# Shaping a minibinder for a bacterial methyltransferase

The target is a SAM-dependent methyltransferase from Betaproteobacteria, or possibly one domain of it. The site combines a loop near its N-terminus with the neighbouring helices.

Target sequence: MNPDQLFVSAPSEWVVRCAPLIRSGGRVLDVACGTGRHTRFLIQAGFKVEAVDRDVSALAFLPGVVARQADLEGEPWPYSAGELDGIVVTNYLYRPLFLHLFEALAVGGVLIYETFSEGNQRLGRPRNTDYLLKSGELLEQVKARLEVNDYEELCVLGNNRAVVQRICAVKAAR

Starting binder, with 63 residues and two helices: QITPAEAYADEIIFLRGQLEMAREMARSGELSPEEFREVEEELLSGIAFLLRFYEEAKAASAR

Computed backbone of the complex, before any changes:
Amino acid sequence: MNPDQLFVSAPSEWVVRCAPLIRSGGRVLDVACGTGRHTRFLIQAGFKVEAVDRDVSALAFLPGVVARQADLEGEPWPYSAGELDGIVVTNYLYRPLFLHLFEALAVGGVLIYETFSEGNQRLGRPRNTDYLLKSGELLEQVKARLEVNDYEELCVLGNNRAVVQRICAVKAAR
Amino acid sequence: QITPAEAYADEIIFLRGQLEMAREMARSGELSPEEFREVEEELLSGIAFLLRFYEEAKAASAR
């Protein structure tokens, strides 16, 4: 048996903590979903989940998911304005997507975002600063368009140390 | 309709299944001791915070 097929990581504590802010039974997009650790949890929590990644083969055996294979950096953004009740992004940064994420949220929709920040290159991957948030960057980008519920910039300790920024924000009525 | 407590409990059950499989693979030698320690730590950490969320959700629904 292939170990990669056996060991799906736990969902992020940030995602689990913030998910209840999303409208019950709402439509949620898991961006750059990888092996689907958040997709699986969000389906279990009763959301209507779509997962998008360049490679969605790991989701082949996950019942109830709508999997979309897409190159979000080289192809047009495939989601409509106001379509989503929640968006989850973890361990992924492509700055041109920020406005698309904000526009795809419905009013009351929730953005949950957690990814690596400057300082992480001293601990592990990613090391390329193009893939690292600058200090305060996630807050500055998000607060311009959404109402921020919680924001943290921290070093996550333990076996897999990382420097991260994480945010939970809600699209307010205009 | 899935309650928050049910969602947390279902995820805990899934992670415990992953942990049991990892322990079996360590015993068979399919995982090295270092690989097993990393997997076990991650799974146990996830189970621990989900148990806290589960207890909080149960307490809230009991009121």

The target's loop presents Phe7 through Pro11, while its helices offer nonpolar Val16, Phe41 and Ala45 alongside charged Glu13 and Arg40. All structures and effects on binding here are computed, not measured. Each mutant is made from, and compared with, the working design, meaning the best so far. Mutations come in pairs, so any explanation that singles one out is an inference.

## Facing the target's helices

Q: What do Asp10Tyr and Phe53His do to the binder?

A: The mutant scores far below the working design. Asp10 only grazes target Gln44, whereas Phe53, on helix 2, rests on target Glu13, Val16 and Arg17. A smaller, more polar histidine may cover that patch poorly, but the mutant cannot be placed reliably enough to tell.

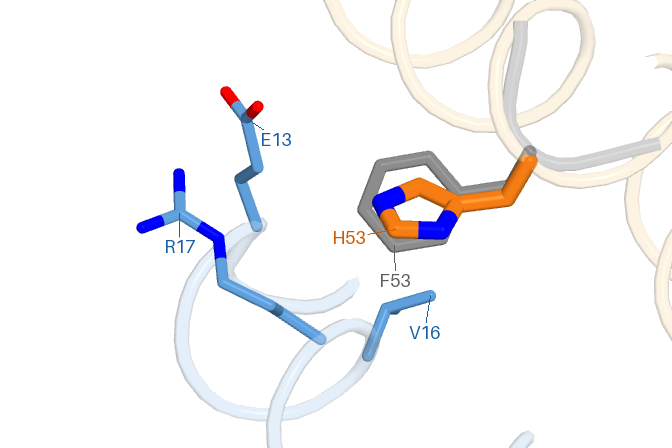
Phe53His is overlaid on the earlier pose, with the old side chain gray, the new one orange, and target Glu13, Val16 and Arg17 blue. These views use one predicted model apiece and draw its polar contacts as dashes; the text follows the consensus of the predictions, so the two can differ.

Q: How does Ala7Glu fare with Leu31Phe?

A: It is predicted to bind much more weakly, with no dependable pose. Ala7 sits against target Ala45, and Leu31, in the binder's connecting loop, meets target Phe7. A charge at the first contact or a ring at the second could spoil a close nonpolar fit.

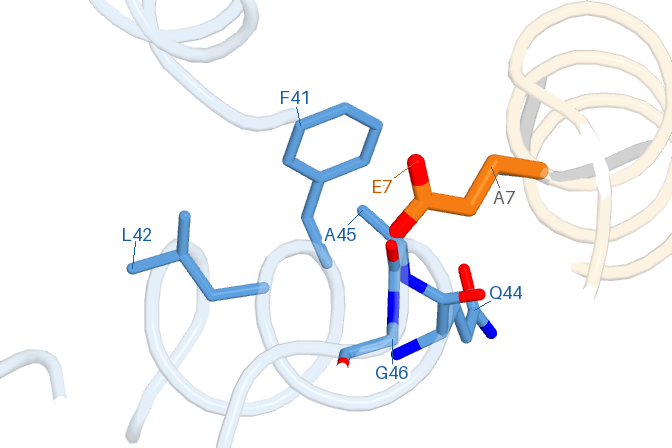
Ala7Glu is laid onto the earlier pose near target Phe41, Gln44 and Ala45.

Q: What follows from Glu11Arg and Ala22Gly?

A: The predicted effect is strongly negative. Glu11 forms a salt bridge with target Arg40, so arginine probably turns attraction into repulsion. Glycine removes the methyl group touching target Phe7 and may loosen helix 1. The new contacts are uncertain.

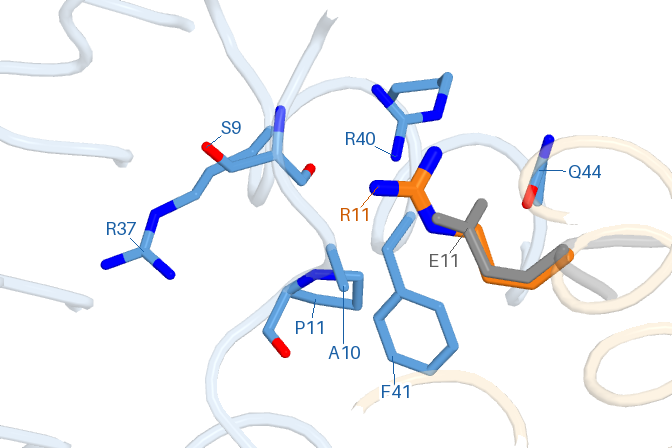
Glu11Arg is superimposed on the earlier pose beside target Pro11, Arg40 and Phe41.

Q: And Asp10Gly with Phe49Glu?

A: This pair scores far lower and has no clear placement. Phe49, on helix 2, lies across target Glu13 and Val16. Glutamate would give up nonpolar cover and bring like charges together, while Gly10 could destabilize its helix.

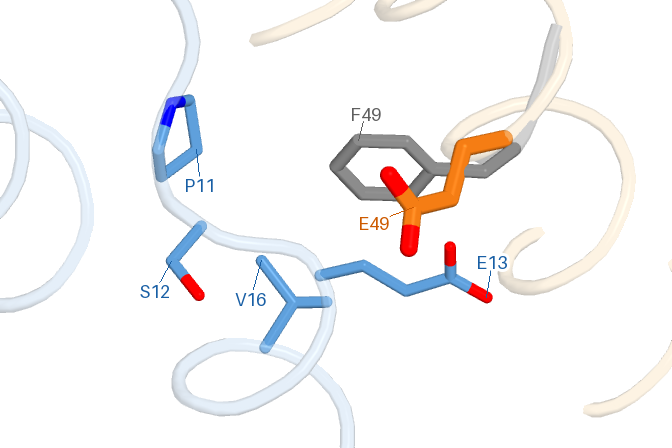
Phe49Glu is overlaid on the earlier pose by target Glu13 and Val16.

## Along the N-terminal loop and its flanks

Q: What happens with Gln18Asp and Met21Lys?

A: Predicted binding is much weaker. On helix 1, Gln18 leans against target Phe7 and Met21 brushes target Leu6. Charged replacements plausibly suit these greasy neighbours poorly, although their own contacts remain unresolved.

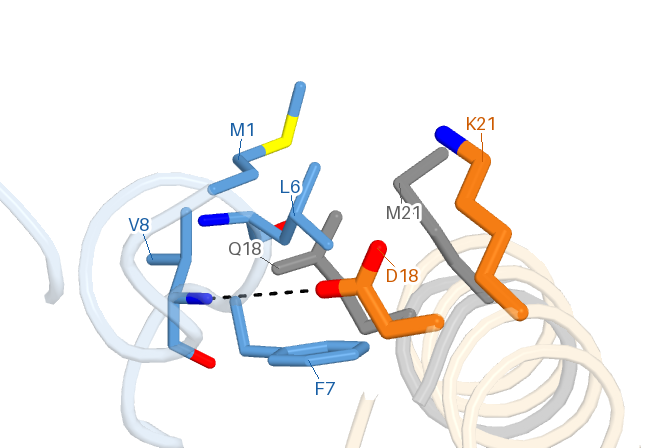
Gln18Asp and Met21Lys appear with target Leu6, Phe7 and Val8.

Q: Where do Glu11Ile and Phe14Tyr leave the binder?

A: It scores below the working design, and its pose is doubtful. Glu11 and Phe14 both meet target Arg40, with Phe14 also touching target Val8. Isoleucine cannot keep the salt bridge, and tyrosine adds a hydroxyl that may lack a partner.

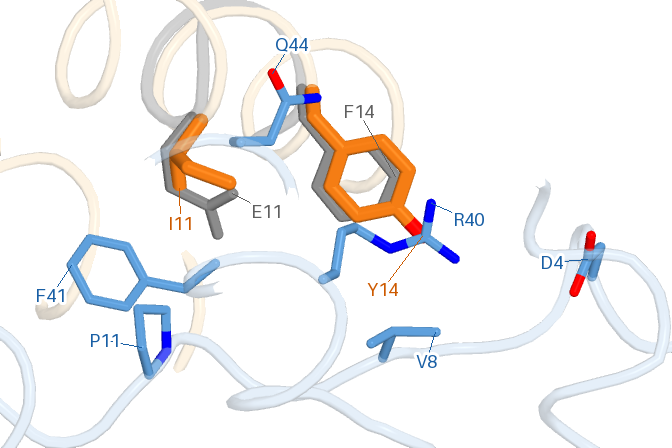
Glu11Ile and Phe14Tyr are shown with target Val8, Pro11, Arg40 and Phe41.

Q: What is the effect of Leu15Ile with Phe49Gln?

A: The predicted effect is strongly negative, leaving no trustworthy pose. Leu15 touches target Ala10, and isoleucine changes the shape offered there. Glutamine, like glutamate earlier, may be too polar to replace the ring over target Val16.

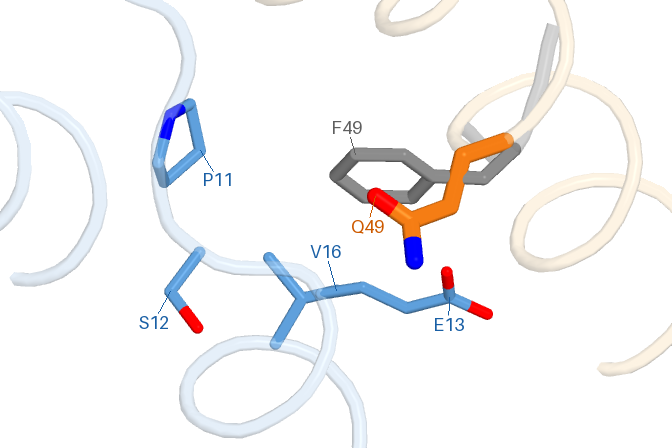
Phe49Gln is laid onto the earlier pose near target Glu13 and Val16.

Q: How about Phe14Asn and Gln18Glu?

A: The mutant scores far below the working design. Its placement is uncertain, but asparagine probably cannot span target Val8 and Arg40 as the ring does. Position 18 again brings an acid toward target Phe7.

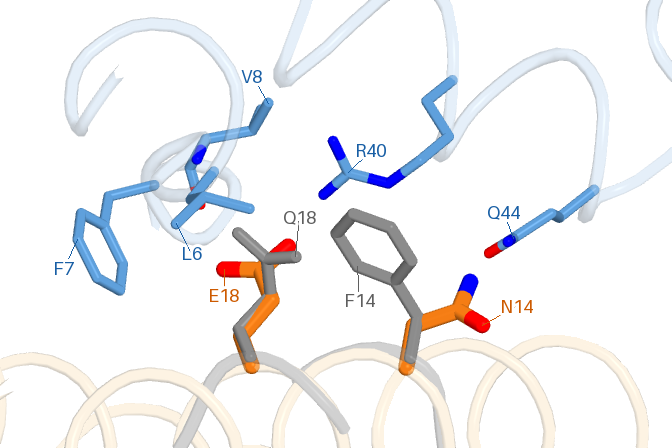
Phe14Asn and Gln18Glu are overlaid on the earlier pose with target Phe7, Val8 and Arg40.

Q: What do Tyr8Leu and Ala22Tyr bring?

A: They bring much weaker predicted binding and an unresolved interface. Tyr8 reaches both Val16 and Phe41 of the target, a gap leucine may not bridge. Tyrosine at 22 could crowd target Phe7, where alanine fits.

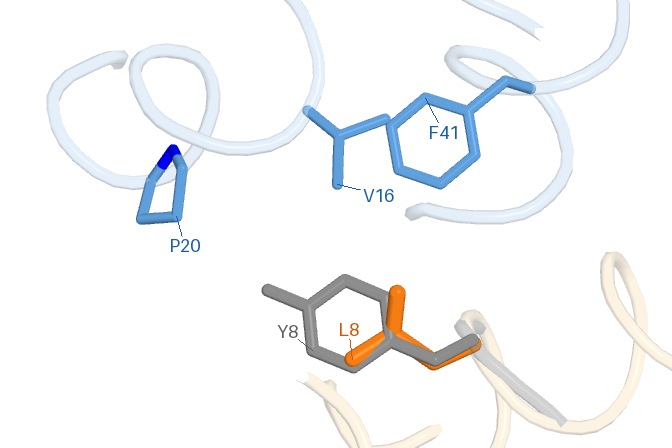
Tyr8Leu is superimposed on the earlier pose among target Val16, Pro20 and Phe41.

Q: How does Phe14Trp with Met21Asp compare?

A: It scores far lower, without a reliable pose. Tryptophan remains aromatic but may be too large for the space by target Val8 and Arg40. Aspartate, a poor helix former, would put a charge near target Leu6.

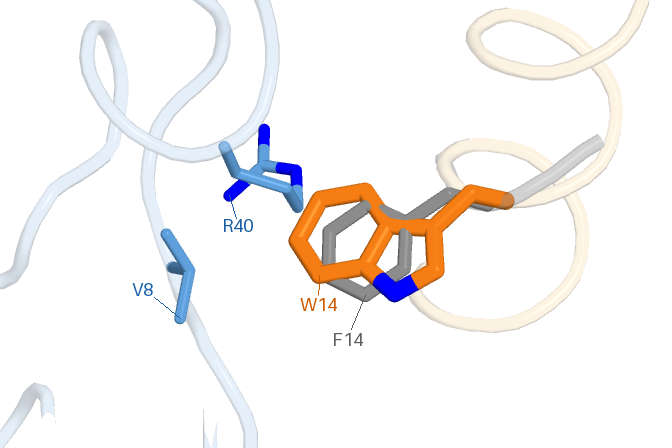
Phe14Trp is laid onto the earlier pose beside target Val8 and Arg40.

Q: What comes of Ala22Val and Met25Trp?

A: The predicted effect is strongly negative. Ala22 and Met25 both contact target Phe7, and Met25 also meets target Leu6. Enlarging both may overfill this pocket, though the mutant's contacts cannot be established.

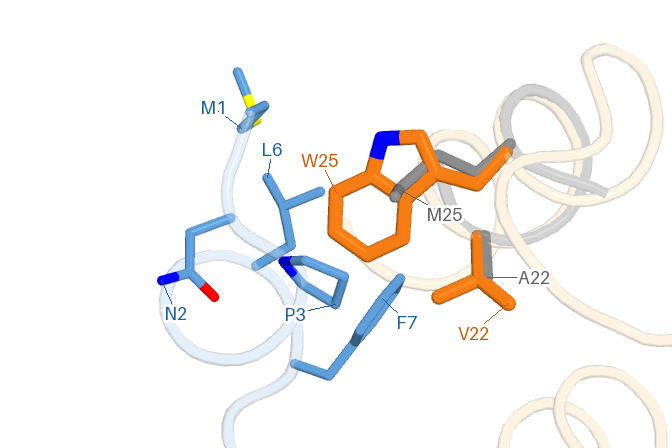
Ala22Val and Met25Trp are overlaid on the earlier pose at target Leu6 and Phe7.

## The ends of the site and the ground between

Q: What do Ile2Pro and Phe49Met do?

A: This mutant is predicted to bind much more tightly and becomes the working design. Near the binder's N-terminus, Ile2 only skims target Gln44, whereas Pro2 settles against target Ala45 and Gly46. Met49 keeps the contacts with target Glu13 and Val16, perhaps because it is nonpolar, unlike the glutamate and glutamine tried there.

Binder Asp10 now leans on target Gln44. Meanwhile, binder Glu11 and Glu42 lose packing against target Phe41 and Ser9, respectively, and binder Arg52 loses its salt bridge to target Glu13. Either mutation, or both, could account for the gain.

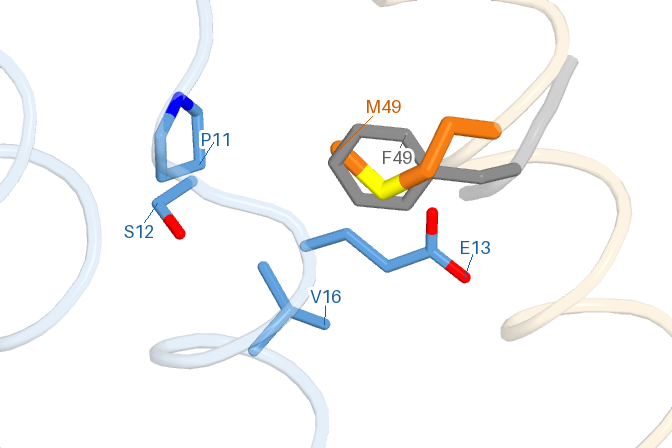
Phe49Met is shown with target Pro11, Ser12, Glu13 and Val16.

Q: How do Glu11Asp and Ala22Ile fare?

A: They score far below the new working design, with no clear pose. Glu11 touches target Pro11 and pairs with target Arg40; aspartate keeps the charge but may lack the reach. Isoleucine at 22 may crowd target Phe7.

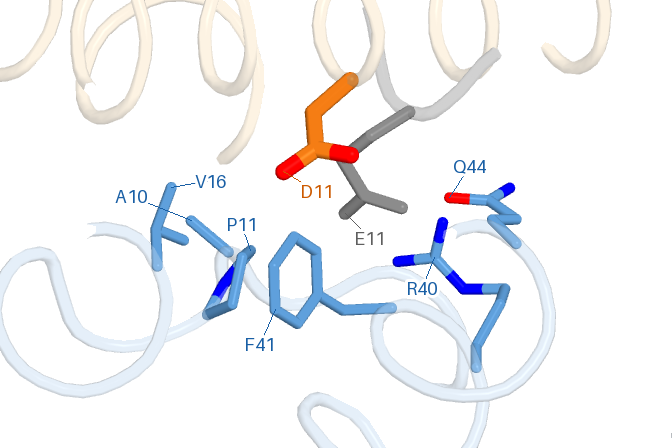
Glu11Asp appears near target Pro11, Arg40 and Phe41.

Q: What about Ala7Tyr with Met25Trp?

A: Binding is predicted to be much weaker, and the placement is unreliable. Ala7 meets target Ala45, while Met25 lies against target Met1, Leu6 and Phe7. Either spot may be too tight for a large ring.

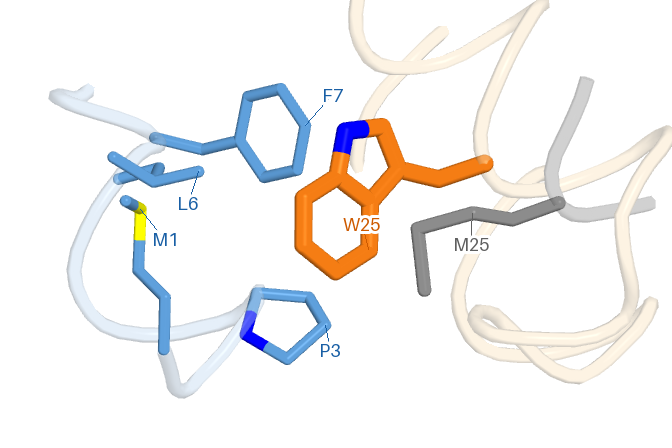
Met25Trp is shown with target Met1, Pro3, Leu6 and Phe7.

Q: What happens with Pro4Trp and Ala7Val?

A: The mutant scores above the working design, and both mutations are carried forward. Pro4, early in helix 1, has no lasting target contact, but Trp4 spreads over target Ala19, Pro20, Phe41, Ala45 and Phe47. Val7 keeps target Ala45 and adds target Phe41 and Gln44. Together they probably bury more of this hydrophobic patch.

The contacts lost earlier by binder Glu11, Glu42 and Arg52 return, while binder Pro2 and Asp10 give up their packing against target Gly46 and Gln44, respectively.

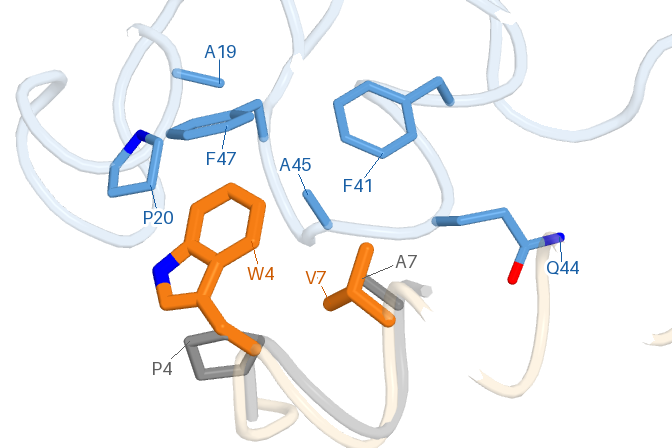
Pro4Trp and Ala7Val appear with target Ala19, Pro20, Phe41, Gln44, Ala45 and Phe47.

## The centre, around target Ala10

Q: What is the effect of Leu15Phe and Gln18Ser?

A: Predicted binding is about the same, so the working design stays. Leu15 touches target Ala10, and Phe15 extends this to target Ser9, Pro11 and Arg40. Ser18, however, hardly reaches target Phe7 and loses glutamine's hydrogen bond to the backbone of target Val8. Binder Pro2 also slips off target Ala45, and binder Val7 and Tyr8 off target Phe41. Gains and losses may cancel.

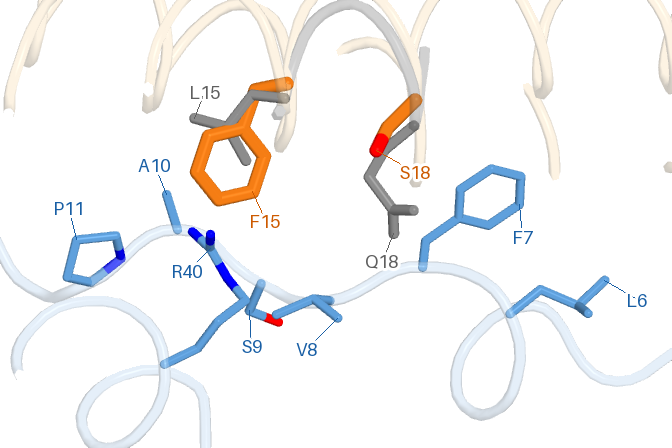
Leu15Phe and Gln18Ser are shown along target Leu6 through Pro11, with target Arg40.

Q: How does Leu15Ile fare with Arg52Gln?

A: It scores about level with the working design and is not kept. Ile15 retains target Ala10 and adds target Ser9, while Gln52 loses the salt bridge to target Glu13. Binder Gln18 and Leu50 lose packing against target Phe7 and Val16, respectively. The tolerance of Ile15 here suggests that Phe49Gln drove the loss when those two were paired, though the surrounding design has changed.

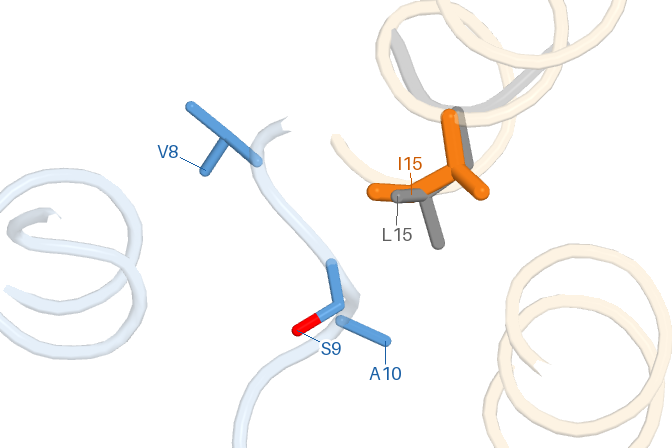
Leu15Ile appears beside target Val8, Ser9 and Ala10.

## The whole interface

The best design carries Ile2Pro, Pro4Trp, Ala7Val and Phe49Met, and is predicted to bind much more tightly than the start, with a confidently modelled interface.

Final sequence: QPTWAEVYADEIIFLRGQLEMAREMARSGELSPEEFREVEEELLSGIAMLLRFYEEAKAASAR

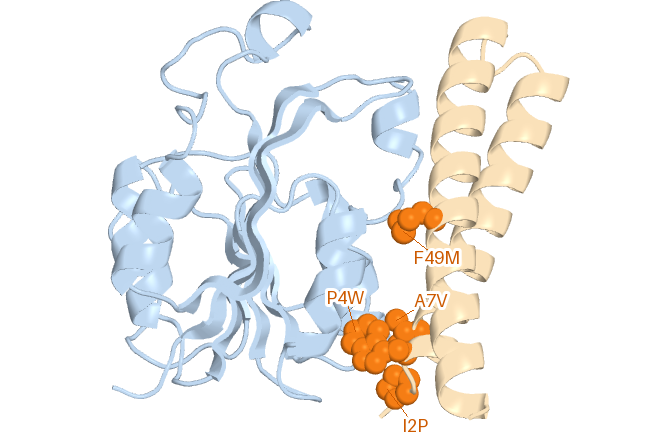
The final complex shows the target in pale blue and the binder in pale orange, with side chains that differ from the start as orange spheres.

The predictions favor nonpolar cover of the target's helices: binder Pro2, a broad Trp4 and a compact Val7 around target Ala45, Tyr8 against target Val16 and Phe41, and Met49, Leu50 and Phe53 over target Val16. At target Arg40 they favor the binder's long, acidic Glu11 and aromatic Phe14. Around target Phe7 they favor an uncharged binder pocket of Gln18, Met21, small Ala22, Leu31 and Val39, with flexible Met25 beside target Leu6. Binder position 15 appears to accept several hydrophobic shapes, and the salt bridge from binder Arg52 seems dispensable.

With the caution that every mutation had a partner, the predictions argue against charges at binder positions 7, 18 and 21, polar residues at 49 and 53, large rings at 7 and 25, and replacing Tyr8, Glu11, Phe14 or Ala22.